The starting design is an antibody Fv that sits over an exposed, largely hydrophobic loop of its target, a DUF1871 family protein from an unclassified Paenibacillus. All structures and changes in binding described here come from computation, not experiment.

Target sequence: MNISYDKVEDVINKWDPINLFPLFPPDEYKKEIDFIANFTKKSNDTKEIANYIYVIFTEHFGETVFDKDRDECLTIANSLLE

Starting design: VH: EVQLQQSGTVLARPGASVKMSCEASGYTLTSNHMHWLKKRPGQGLEWIGTIFAGDGAASYNQRFKGKAKLTAVTSTSTAYMELSSLTNEDSAVYYCTRNVNNPYPDEIKMYWGQGTTLTVSS VL: DIQMTQTTSSLSASLGDRVTISCRASQDVSGYATWYQQKPDGTVKLLIYYTTDLQSGVPSRFSGSGSGTDYSLTISNLEQEDVANYFCQQSESLPATFGGGTKLEIK

The two are predicted to dock like this:
């Protein structure tokens, strides 16, 4: 099953790991959603997707703002594959 | 269990500066944002800005740039807002708020401080 | 900035009634509307986000609807605890902006 862009957008925005909503616009995660959606075209391995989520958010927001661990990212990756 | 305790009522003169506080408990301030809102009587709320406590960066409503300065002290889990060059238009109740999003169950919990009343009068 | 307008500033209704509170945005906010309840003691709760999504712990008698520029909050089976000020907020674009509120009273 291919993971749609809309699925990635829904899961990431509901996760809201930086706690931006509802005061910030929905496109604050657009770059991260784009990168994750493209990665899931190349891999459907949950552990690879979880690692990619962790890396992307850590790179884009930094470790002091993005403070979620890899286990939480694995939970998010599982949500994408449902 | 998340609680936001704001500092007490302030009376000030025009032209002065004031610094008010919002102390968070029930979580580490470094892991979350703190939002600041203004409420004047008979008016809607205004978003002032958001402090990103982990790195101390802030995002401001353009209307409040130069008026408000947001800071945080992670060791005491306290966010601060300083208002400068006070005028009668700054008389309001000021709130700090934060939200915790939990994707399982799918919920947003938004917590509000009790408000700090500022009165600016000559 | 996007202006949010609640033209009804106060509303009086009876226990058990169904009431609808309206909010209009000055431009399309694409369903990024949030509703809040402010109790008389000043405490505020988030009720509804993304136009229709009910916050956990909020009674199902609260519902939201709308699209484009027109949004509504509906309270069914009105209860005494629903006496509050209700206001909308948009997050389509920064800065977030809020409606002026509609005070609900029980007669």
């Amino acid at each position: 099953m291919n993971i749609s862009y809309d699925k990635v957008e829904d899961v990431i925005n509901k996760w809201d790991p930086i706690n931006l909503f509802p005061l910030f616009p929905p496109d604050e995660y657009k770059k991260e959603i784009d990168f994750i959606a493209n990665f899931t075209k190349k891999s459907n391995d949950t552990k690879e997707i979880a690692n990619y989520i962790y890396v992307i958010f850590t790179e884009h927001f930094g470790e002091t703002v993005f403070d979620k661990d890899r286990d939480e990212c694995l939970t998010i990756a599982n949500s994408l594959l449902e | 269990e998340v609680q936001l305790q704001q500092s007490g009522t302030v009376l000030a003169r025009p032209g002065a500066s004031v610094k008010m506080s919002c102390e968070a408990s029930g979580y580490t301030l470094t892991s979350n944002h703190m939002h600041w809102l203004k409420k004047r009587p008979g008016q809607g709320l205004e978003w002032i800005g958001t402090i990103f406590a982990g790195d101390g960066a802030a995002s401001y409503n353009q209307r409040f740039k130069g008026k408000a300065k947001l800071t945080a002290v992670t060791s005491t889990s306290t966010a601060y807002m300083e208002l400068s060059s006070l005028t009668n238009e700054d008389s309001a109740v000021y709130y700090c708020t934060r939200n915790v999003n939990n994707p399982y169950p799918d919920e947003i919990k938004m917590y509000w401080g009790q408000g700090t009343t500022l009165t600016v009068s000559s | 900035d996007i202006q949010m307008t609640q033209t009804t500033s106060s509303l009086s209704a009876s226990l058990g009634d169904r009431v609808t509170i309206s909010c209009r945005a000055s431009q399309d906010v694409s369903g990024y509307a949030t509703w809040y309840q402010q109790k008389p003691d000043g405490t505020v709760k988030l009720l509804i986000y993304y136009t229709t999504d009910l916050q956990s712990g909020v009674p199902s008698r609260f519902s939201g609807s709308g699209s484009g520029t027109d949004y509504s909050l509906t309270i069914s089976n009105l209860e005494q605890e629903d006496v509050a000020n209700y206001f909308c907020q948009q997050s389509e674009s920064l800065p977030a902006t809020f409606g002026g509120g509609t005070k609900l009273e029980i007669k």

Numbering runs sequentially along each chain, not by an antibody scheme. Binder residues are marked VH or VL, and all others belong to the target.

The target loop runs from Asp16 to Pro26. VH His35 packs against both Leu23 and Phe24, while VL Gln89 and VL Ser91 hydrogen-bond to the backbone of Pro22. CDR-H3 meets Trp15, Asp16 and Asn19, and CDR-H2 covers Leu20. This design is the current lead until a mutant improves on it.

The first mutant has asparagine in place of VH Ser31, serine in place of VH Thr97, phenylalanine in place of VL Thr34 and glutamate in place of VL Ala96. The VH residues only graze Asp67 and Leu23, respectively, whereas VL Thr34 packs on Pro22 and VL Ala96 on Leu23. Predicted binding is much weaker, and no reliable pose emerges. A bulky ring beside Pro22 or a charge against Leu23 could be responsible, but the substitutions cannot be judged separately.

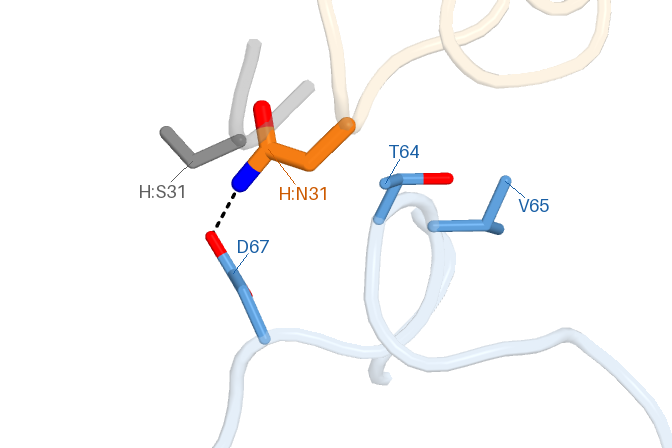
Asparagine in place of VH Ser31 near target Thr64, Val65 and Asp67, with the old side chain gray, the new one orange and the target blue. Here and below, any dashes link polar atoms that lie close in one sampled model; the text counts only contacts that most of the models share.

The next mutant puts arginine in place of VH Gly54, glutamine in place of VH Asn101, aspartate in place of VH Tyr104 and phenylalanine in place of VH Met110. The glycine brushes Thr64, the asparagine hydrogen-bonds to Asp16 and Asn19, the tyrosine rests on Thr75 and the methionine on Leu23. The set is predicted to destabilize the complex, leaving its placement uncertain. Glutamine keeps the amide but adds a carbon, which may spoil the geometry of the Asp16 bond.

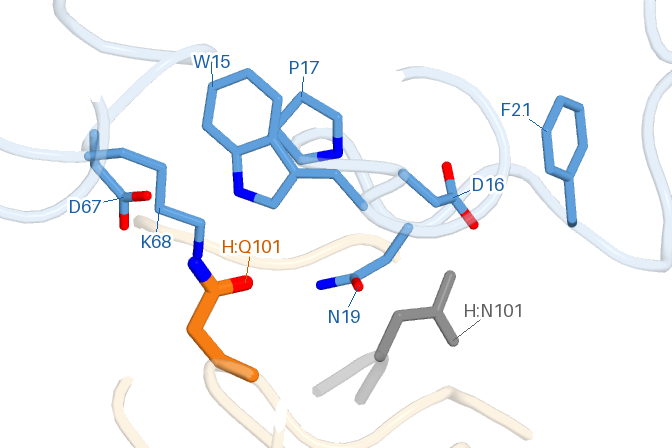
Glutamine in place of VH Asn101, overlaid on the lead's pose near target Trp15, Asp16 and Asn19.

Leucine in place of VH Tyr104, the CDR-H3 residue lying on Thr75, is tested alone. It comes out behind in the prediction, without a dependable pose. Since leucine is also hydrophobic, the ring's shape or its hydroxyl may matter, either at the target surface or in supporting CDR-H3.

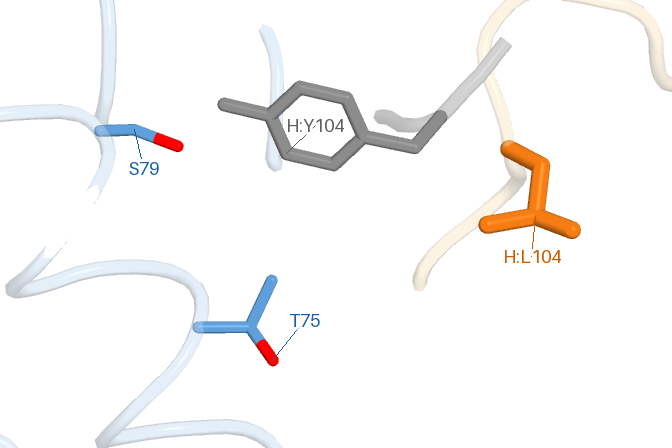
Leucine in place of VH Tyr104, overlaid on the lead's pose beside target Thr75 and Ser79.

Another mutant combines valine in place of VH Asp55, lysine in place of VH Asp106, isoleucine in place of VL Thr34 and glycine in place of VL Ser91. VH Asp55 skims Thr64 and Val65, VH Asp106 skims Lys14, and both VL residues engage Pro22. Predicted binding is essentially unchanged, so the lead stays. The new VH residues make no lasting contact, the isoleucine packs on Phe21 and Pro22, and the glycine gives up the serine's hydrogen bond. Either that bond is dispensable or the added packing offsets it.

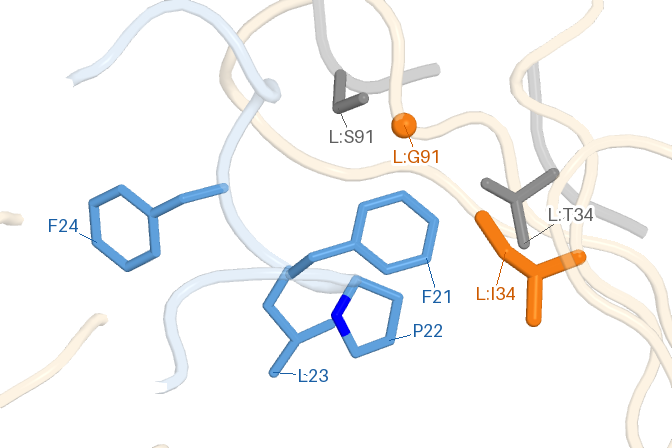
Glycine in place of VL Ser91 and isoleucine in place of VL Thr34, with target Phe21 through Phe24.

Isoleucine in place of VH Asn101 is then paired with methionine in place of VL Gln89. The original amides hydrogen-bond to Asp16 and the Pro22 backbone, respectively. The pair is predicted to diminish binding sharply, and the model finds no convincing pose. Nonpolar replacements probably leave polar target atoms covered but without partners.

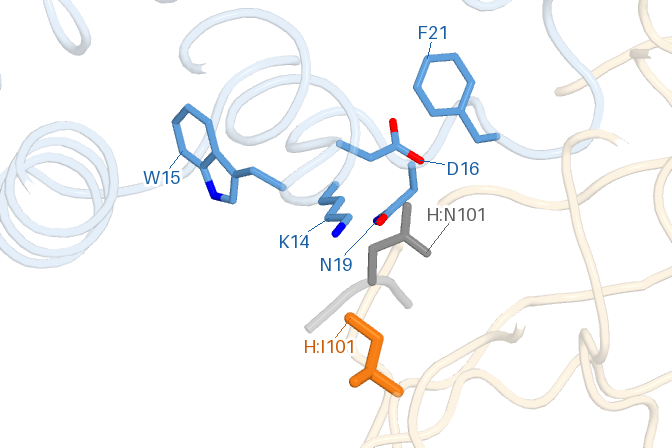
Isoleucine in place of VH Asn101, overlaid on the lead's pose near target Asp16 and Asn19.

In CDR-L3, a mutant carries arginine in place of both VL Glu92 and VL Leu94. The glutamate lies loosely by Pro25 and Pro26, and the leucine packs on Phe24 and Pro25. This is predicted to stabilize the complex greatly, and the mutant becomes the current lead. VL Arg94 preserves the packing and adds a salt bridge to Glu28, as its long hydrocarbon stem and charged tip allow. VL Arg92 stays peripheral, although reversing its charge may suit this acidic target. Elsewhere, VH Phe52 gains packing on Ile18 and VH Asn101 on Asn19. The salt bridge is a likely contributor, but neither arginine is introduced alone.

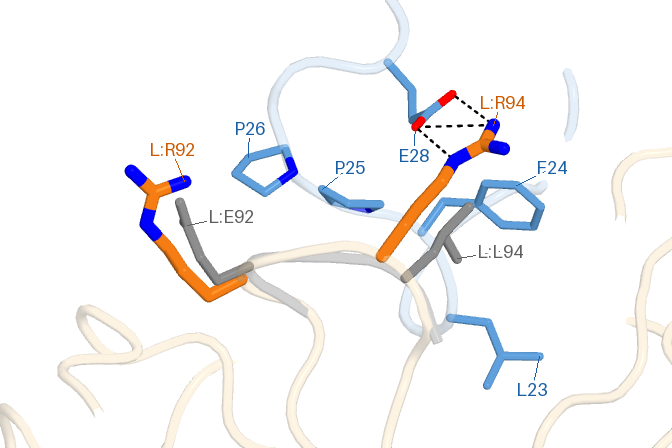
Arginine in place of VL Leu94 and VL Glu92, beside target Phe24, Pro25, Pro26 and Glu28.

Onto this lead go methionine in place of VH Gly54, leucine in place of VH Val100, phenylalanine in place of VL Gln89 and arginine in place of VL Ala96. The VH residues lightly touch Thr64 and Asn19, while the VL residues bond to Pro22 and pack on Leu23, respectively. The mutant falls far behind in the prediction and has no trustworthy pose. Every replacement is larger, so crowding is plausible, particularly where CDR-L3 meets the loop.

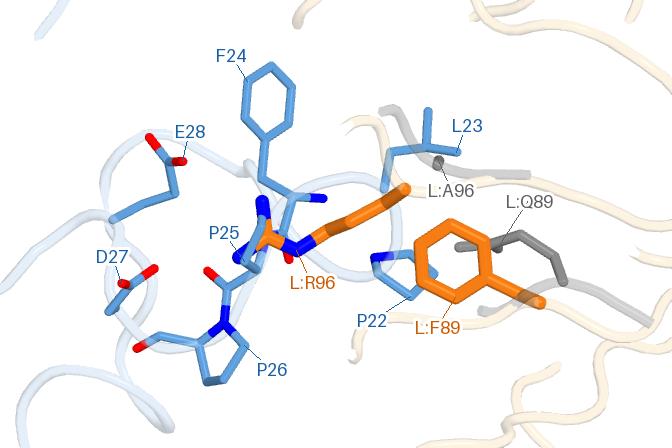
Arginine in place of VL Ala96 and phenylalanine in place of VL Gln89, overlaid on the lead's pose near target Pro22, Leu23 and Phe24.

A CDR-H3 mutant has leucine in place of VH Asn99, which hydrogen-bonds to the backbone of Asn19 and Phe21, and glutamate in place of VH Asp106, which just reaches Lys14. It comes out about level in the prediction and is not kept. The leucine packs on Asn19, Pro22 and Leu23, and the longer glutamate packs on Lys14. The added packing seems to make up for the lost hydrogen bonds.

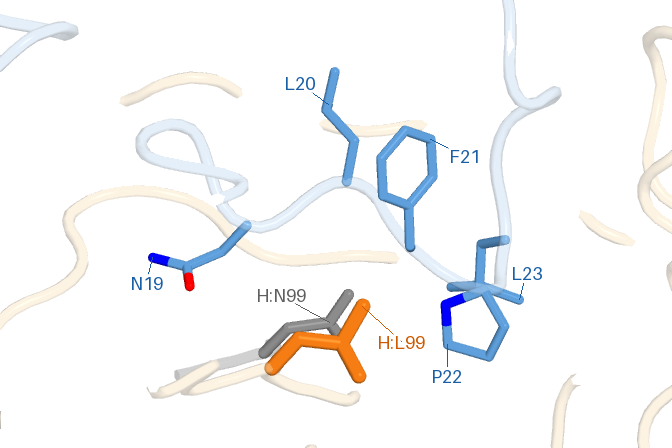
Leucine in place of VH Asn99, with target Asn19 through Leu23.

Next comes tyrosine in place of VH His33, a CDR-H1 residue resting against Asn19. This single substitution is expected to hurt binding. The tyrosine packs on Ile18, Leu20 and Phe24, and VH Met110 picks up Pro22. However, VH Trp47 loses Phe24, VH Phe52 loses Leu20, and VH Asn101 loses its bond to Asp16. The larger ring apparently makes its contacts at its neighbors' expense.

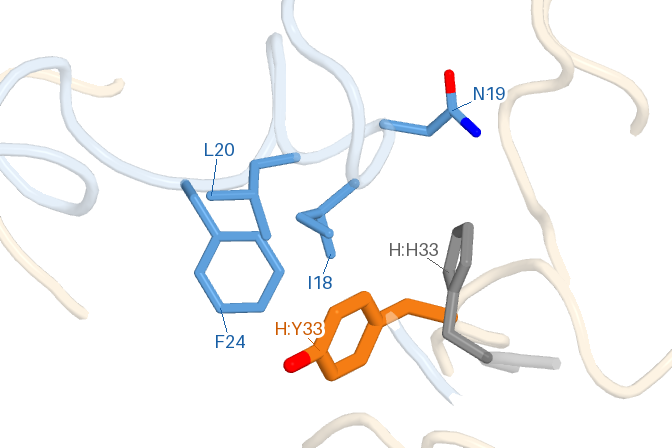
Tyrosine in place of VH His33, among target Ile18, Asn19, Leu20 and Phe24.

Another single mutant has proline in place of VL Arg94, which packs on Phe24 and Pro25 and pairs with Glu28. Predicted binding is far weaker, with no settled pose. Proline cannot form the salt bridge and also constrains the backbone, so both lost charge and an altered CDR-L3 shape may count.

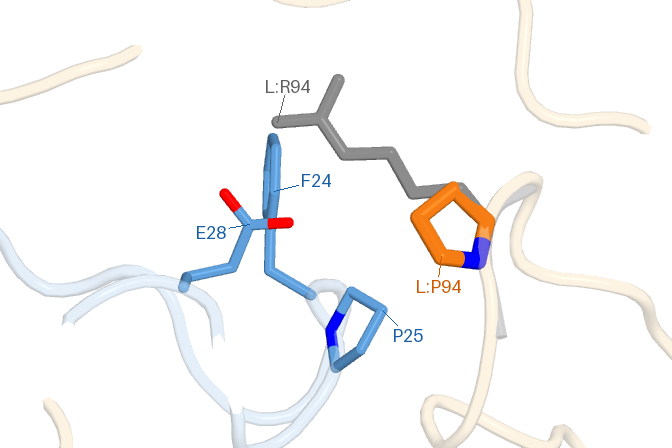
Proline in place of VL Arg94, overlaid on the lead's pose near target Phe24, Pro25 and Glu28.

The following mutant has valine in place of both VH Ser31 and VH Asn101, methionine in place of VH Ile108 and leucine in place of VL Thr34. The serine grazes Asn19 and Asp67, and the asparagine bonds to Asp16 and Asn19. The isoleucine packs on Pro22, which the threonine only brushes in this lead. Together these are predicted to diminish binding. The methionine and leucine both pack on Pro22, but VH Val31 has no steady contact and VH Val101 merely skims Lys14 and Trp15. VH Asn99 and VL Ser91 each lose a hydrogen bond, while VH His35 gains one. A disrupted polar network, notably at Asp16, probably outweighs the new packing.

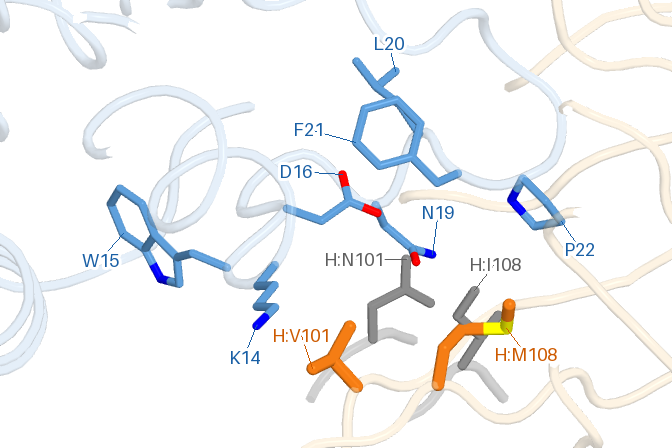
Valine in place of VH Asn101 and methionine in place of VH Ile108, with target Trp15, Asp16, Asn19 and Pro22.

Tyrosine in place of VH His33 returns, now with asparagine in place of VH Thr28, leucine in place of VH Phe52 and isoleucine in place of VH Asn99. The threonine has no steady contact, the histidine rests on Asn19, the phenylalanine covers Ile18, Leu20 and Val65, and the original asparagine bonds to the loop backbone. The combination is predicted to boost binding and becomes the current lead. VH Tyr33 takes over Ile18 and Leu20 and reaches Phe24, which VH Trp47 again releases. VH Leu52 keeps only Val65, VH Ile99 packs on Phe21, Pro22 and Leu23, and VH Asn28 stays clear. The Asp16 bond survives. Because the tyrosine alone is unfavorable, it evidently depends on its companions, perhaps on room left by the smaller leucine.

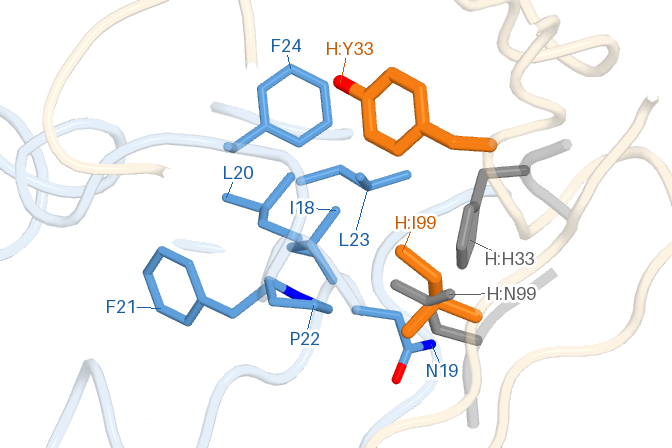
Isoleucine in place of VH Asn99 and tyrosine in place of VH His33, along target Ile18 through Phe24.

That lead receives phenylalanine in place of VH Ser31, leucine in place of VH Ile99, glycine in place of VH Pro103 and arginine in place of VL Ser93. The VH serine grazes Thr64, Val65 and Asp67, and the VL serine grazes Pro25. The isoleucine covers Phe21 through Leu23, and the proline packs on Trp15. Predicted binding is weaker. The leucine trades Phe21 for Asn19, the arginine remains marginal, and neither the phenylalanine nor the glycine holds a contact. VH Asn101 also loses its Asp16 bond, possibly because glycine loosens CDR-H3.

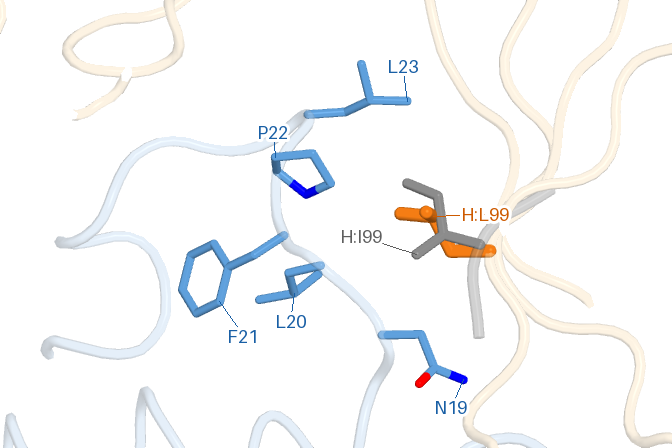
Leucine in place of VH Ile99, with target Asn19, Phe21, Pro22 and Leu23.

Glycine in place of VH Ser31 removes the small side chain lying near Thr64, Val65 and Asp67. On its own it is expected to help binding, and this mutant is the new current lead. The glycine still only skims Thr64 and Val65, while VH Asp106 forms a salt bridge with Lys14. Local contacts do not explain the gain, though a flexible backbone might let the VH loops settle differently.

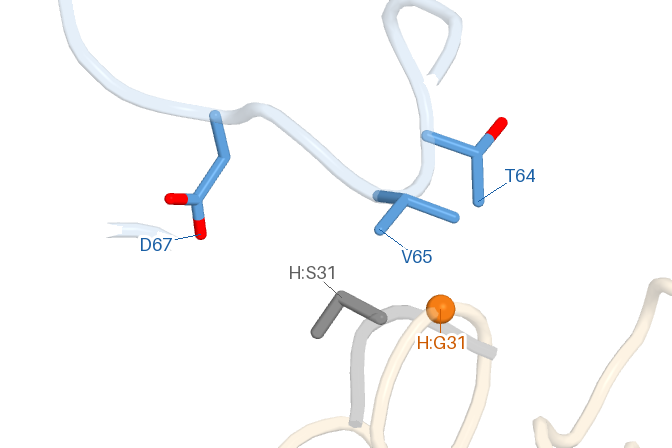
Glycine in place of VH Ser31, near target Thr64, Val65 and Asp67.

A further mutant has tyrosine in place of VH His35, serine in place of VH Arg98, valine in place of VL Thr34 and lysine in place of VL Arg92. The histidine packs on Leu23 and Phe24, and the threonine on Pro22. VH Arg98 has no steady target contact, and VL Arg92 brushes Pro25 and Pro26. The complex is predicted to be greatly destabilized, and its pose is unresolved. Tyrosine may crowd Leu23 and Phe24, or losing the arginine at the base of CDR-H3 may unsettle that loop.

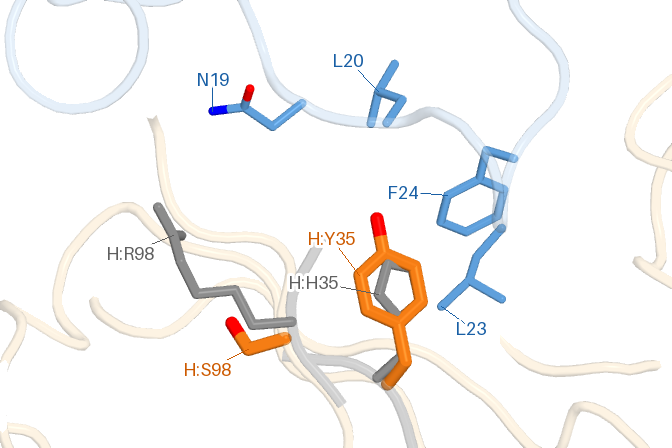
Tyrosine in place of VH His35 and serine in place of VH Arg98, overlaid on the lead's pose near target Leu23 and Phe24.

Another combines glycine in place of VH Leu52, leucine in place of VH Tyr104, tryptophan in place of VL Tyr32 and proline in place of VL Arg94. Here VH Leu52 packs on Val65, VH Tyr104 grazes Ser79, VL Tyr32 packs on Pro26, and VL Arg94 spans Phe24, Pro25 and Glu28. The mutant comes out far behind in the prediction. The tryptophan adds Phe21, but the glycine loses its hold, the leucine only brushes Thr75, and the proline retains just Pro25. The salt bridges to Glu28 and Lys14 both vanish. The leucine and proline are each unfavorable alone in earlier leads, so they probably contribute here.

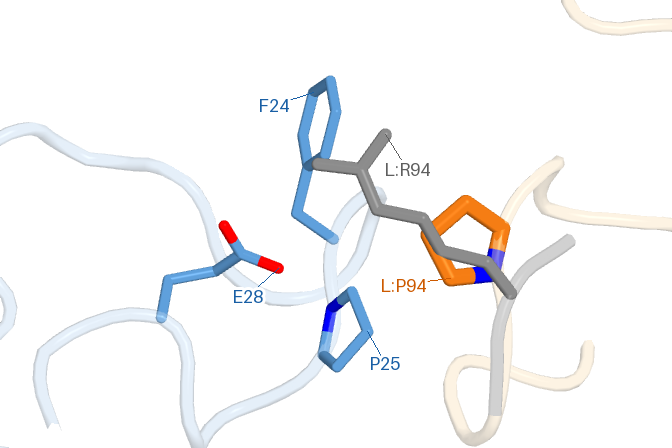
Proline in place of VL Arg94, with target Phe24, Pro25 and Glu28.

The best design is therefore the VH Gly31 mutant, which also carries VH Asn28, Tyr33, Leu52 and Ile99, and VL Arg92 and Arg94. Its predicted binding is far stronger than that of the starting design, and its interface is modelled with confidence.

Final design: VH: EVQLQQSGTVLARPGASVKMSCEASGYNLTGNYMHWLKKRPGQGLEWIGTILAGDGAASYNQRFKGKAKLTAVTSTSTAYMELSSLTNEDSAVYYCTRIVNNPYPDEIKMYWGQGTTLTVSS VL: DIQMTQTTSSLSASLGDRVTISCRASQDVSGYATWYQQKPDGTVKLLIYYTTDLQSGVPSRFSGSGSGTDYSLTISNLEQEDVANYFCQQSRSRPATFGGGTKLEIK

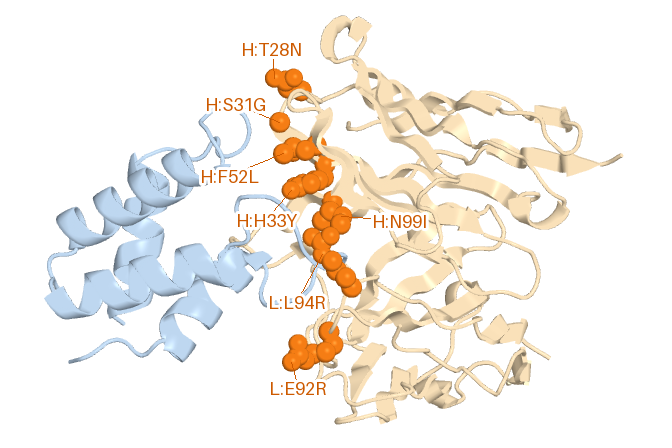
The whole final complex, with the target pale blue, the binder pale orange and side chains that differ from the start as orange spheres.

The predictions favor a closely fitted, mostly nonpolar cradle for target Ile18 through Pro26. VH Tyr33, accompanied by the smaller VH Leu52, covers Ile18, Leu20 and Phe24. An aliphatic side chain at VH 99 lies along Phe21 through Leu23, and VH Ile108 with VL Thr34, Leu46 and Tyr49 surrounds Pro22. VH Pro103 on Trp15 and VL Tyr32 on Pro26 flank this core.

The favored polar partners are the amides of VH Asn101 for Asp16 and VL Gln89 for the Pro22 backbone, a long cationic side chain at VL 94 for Glu28, and an acid at VH 106 for Lys14. Glycine is preferred at VH 31.

The predictions argue against proline at VL 94, leucine at VH 104, and tyrosine at VH 33 without accompanying changes. Less certainly, since the evidence comes from combined substitutions, they discourage replacing either amide, enlarging VH His35 or placing a large charged side chain at VL 96, against Leu23.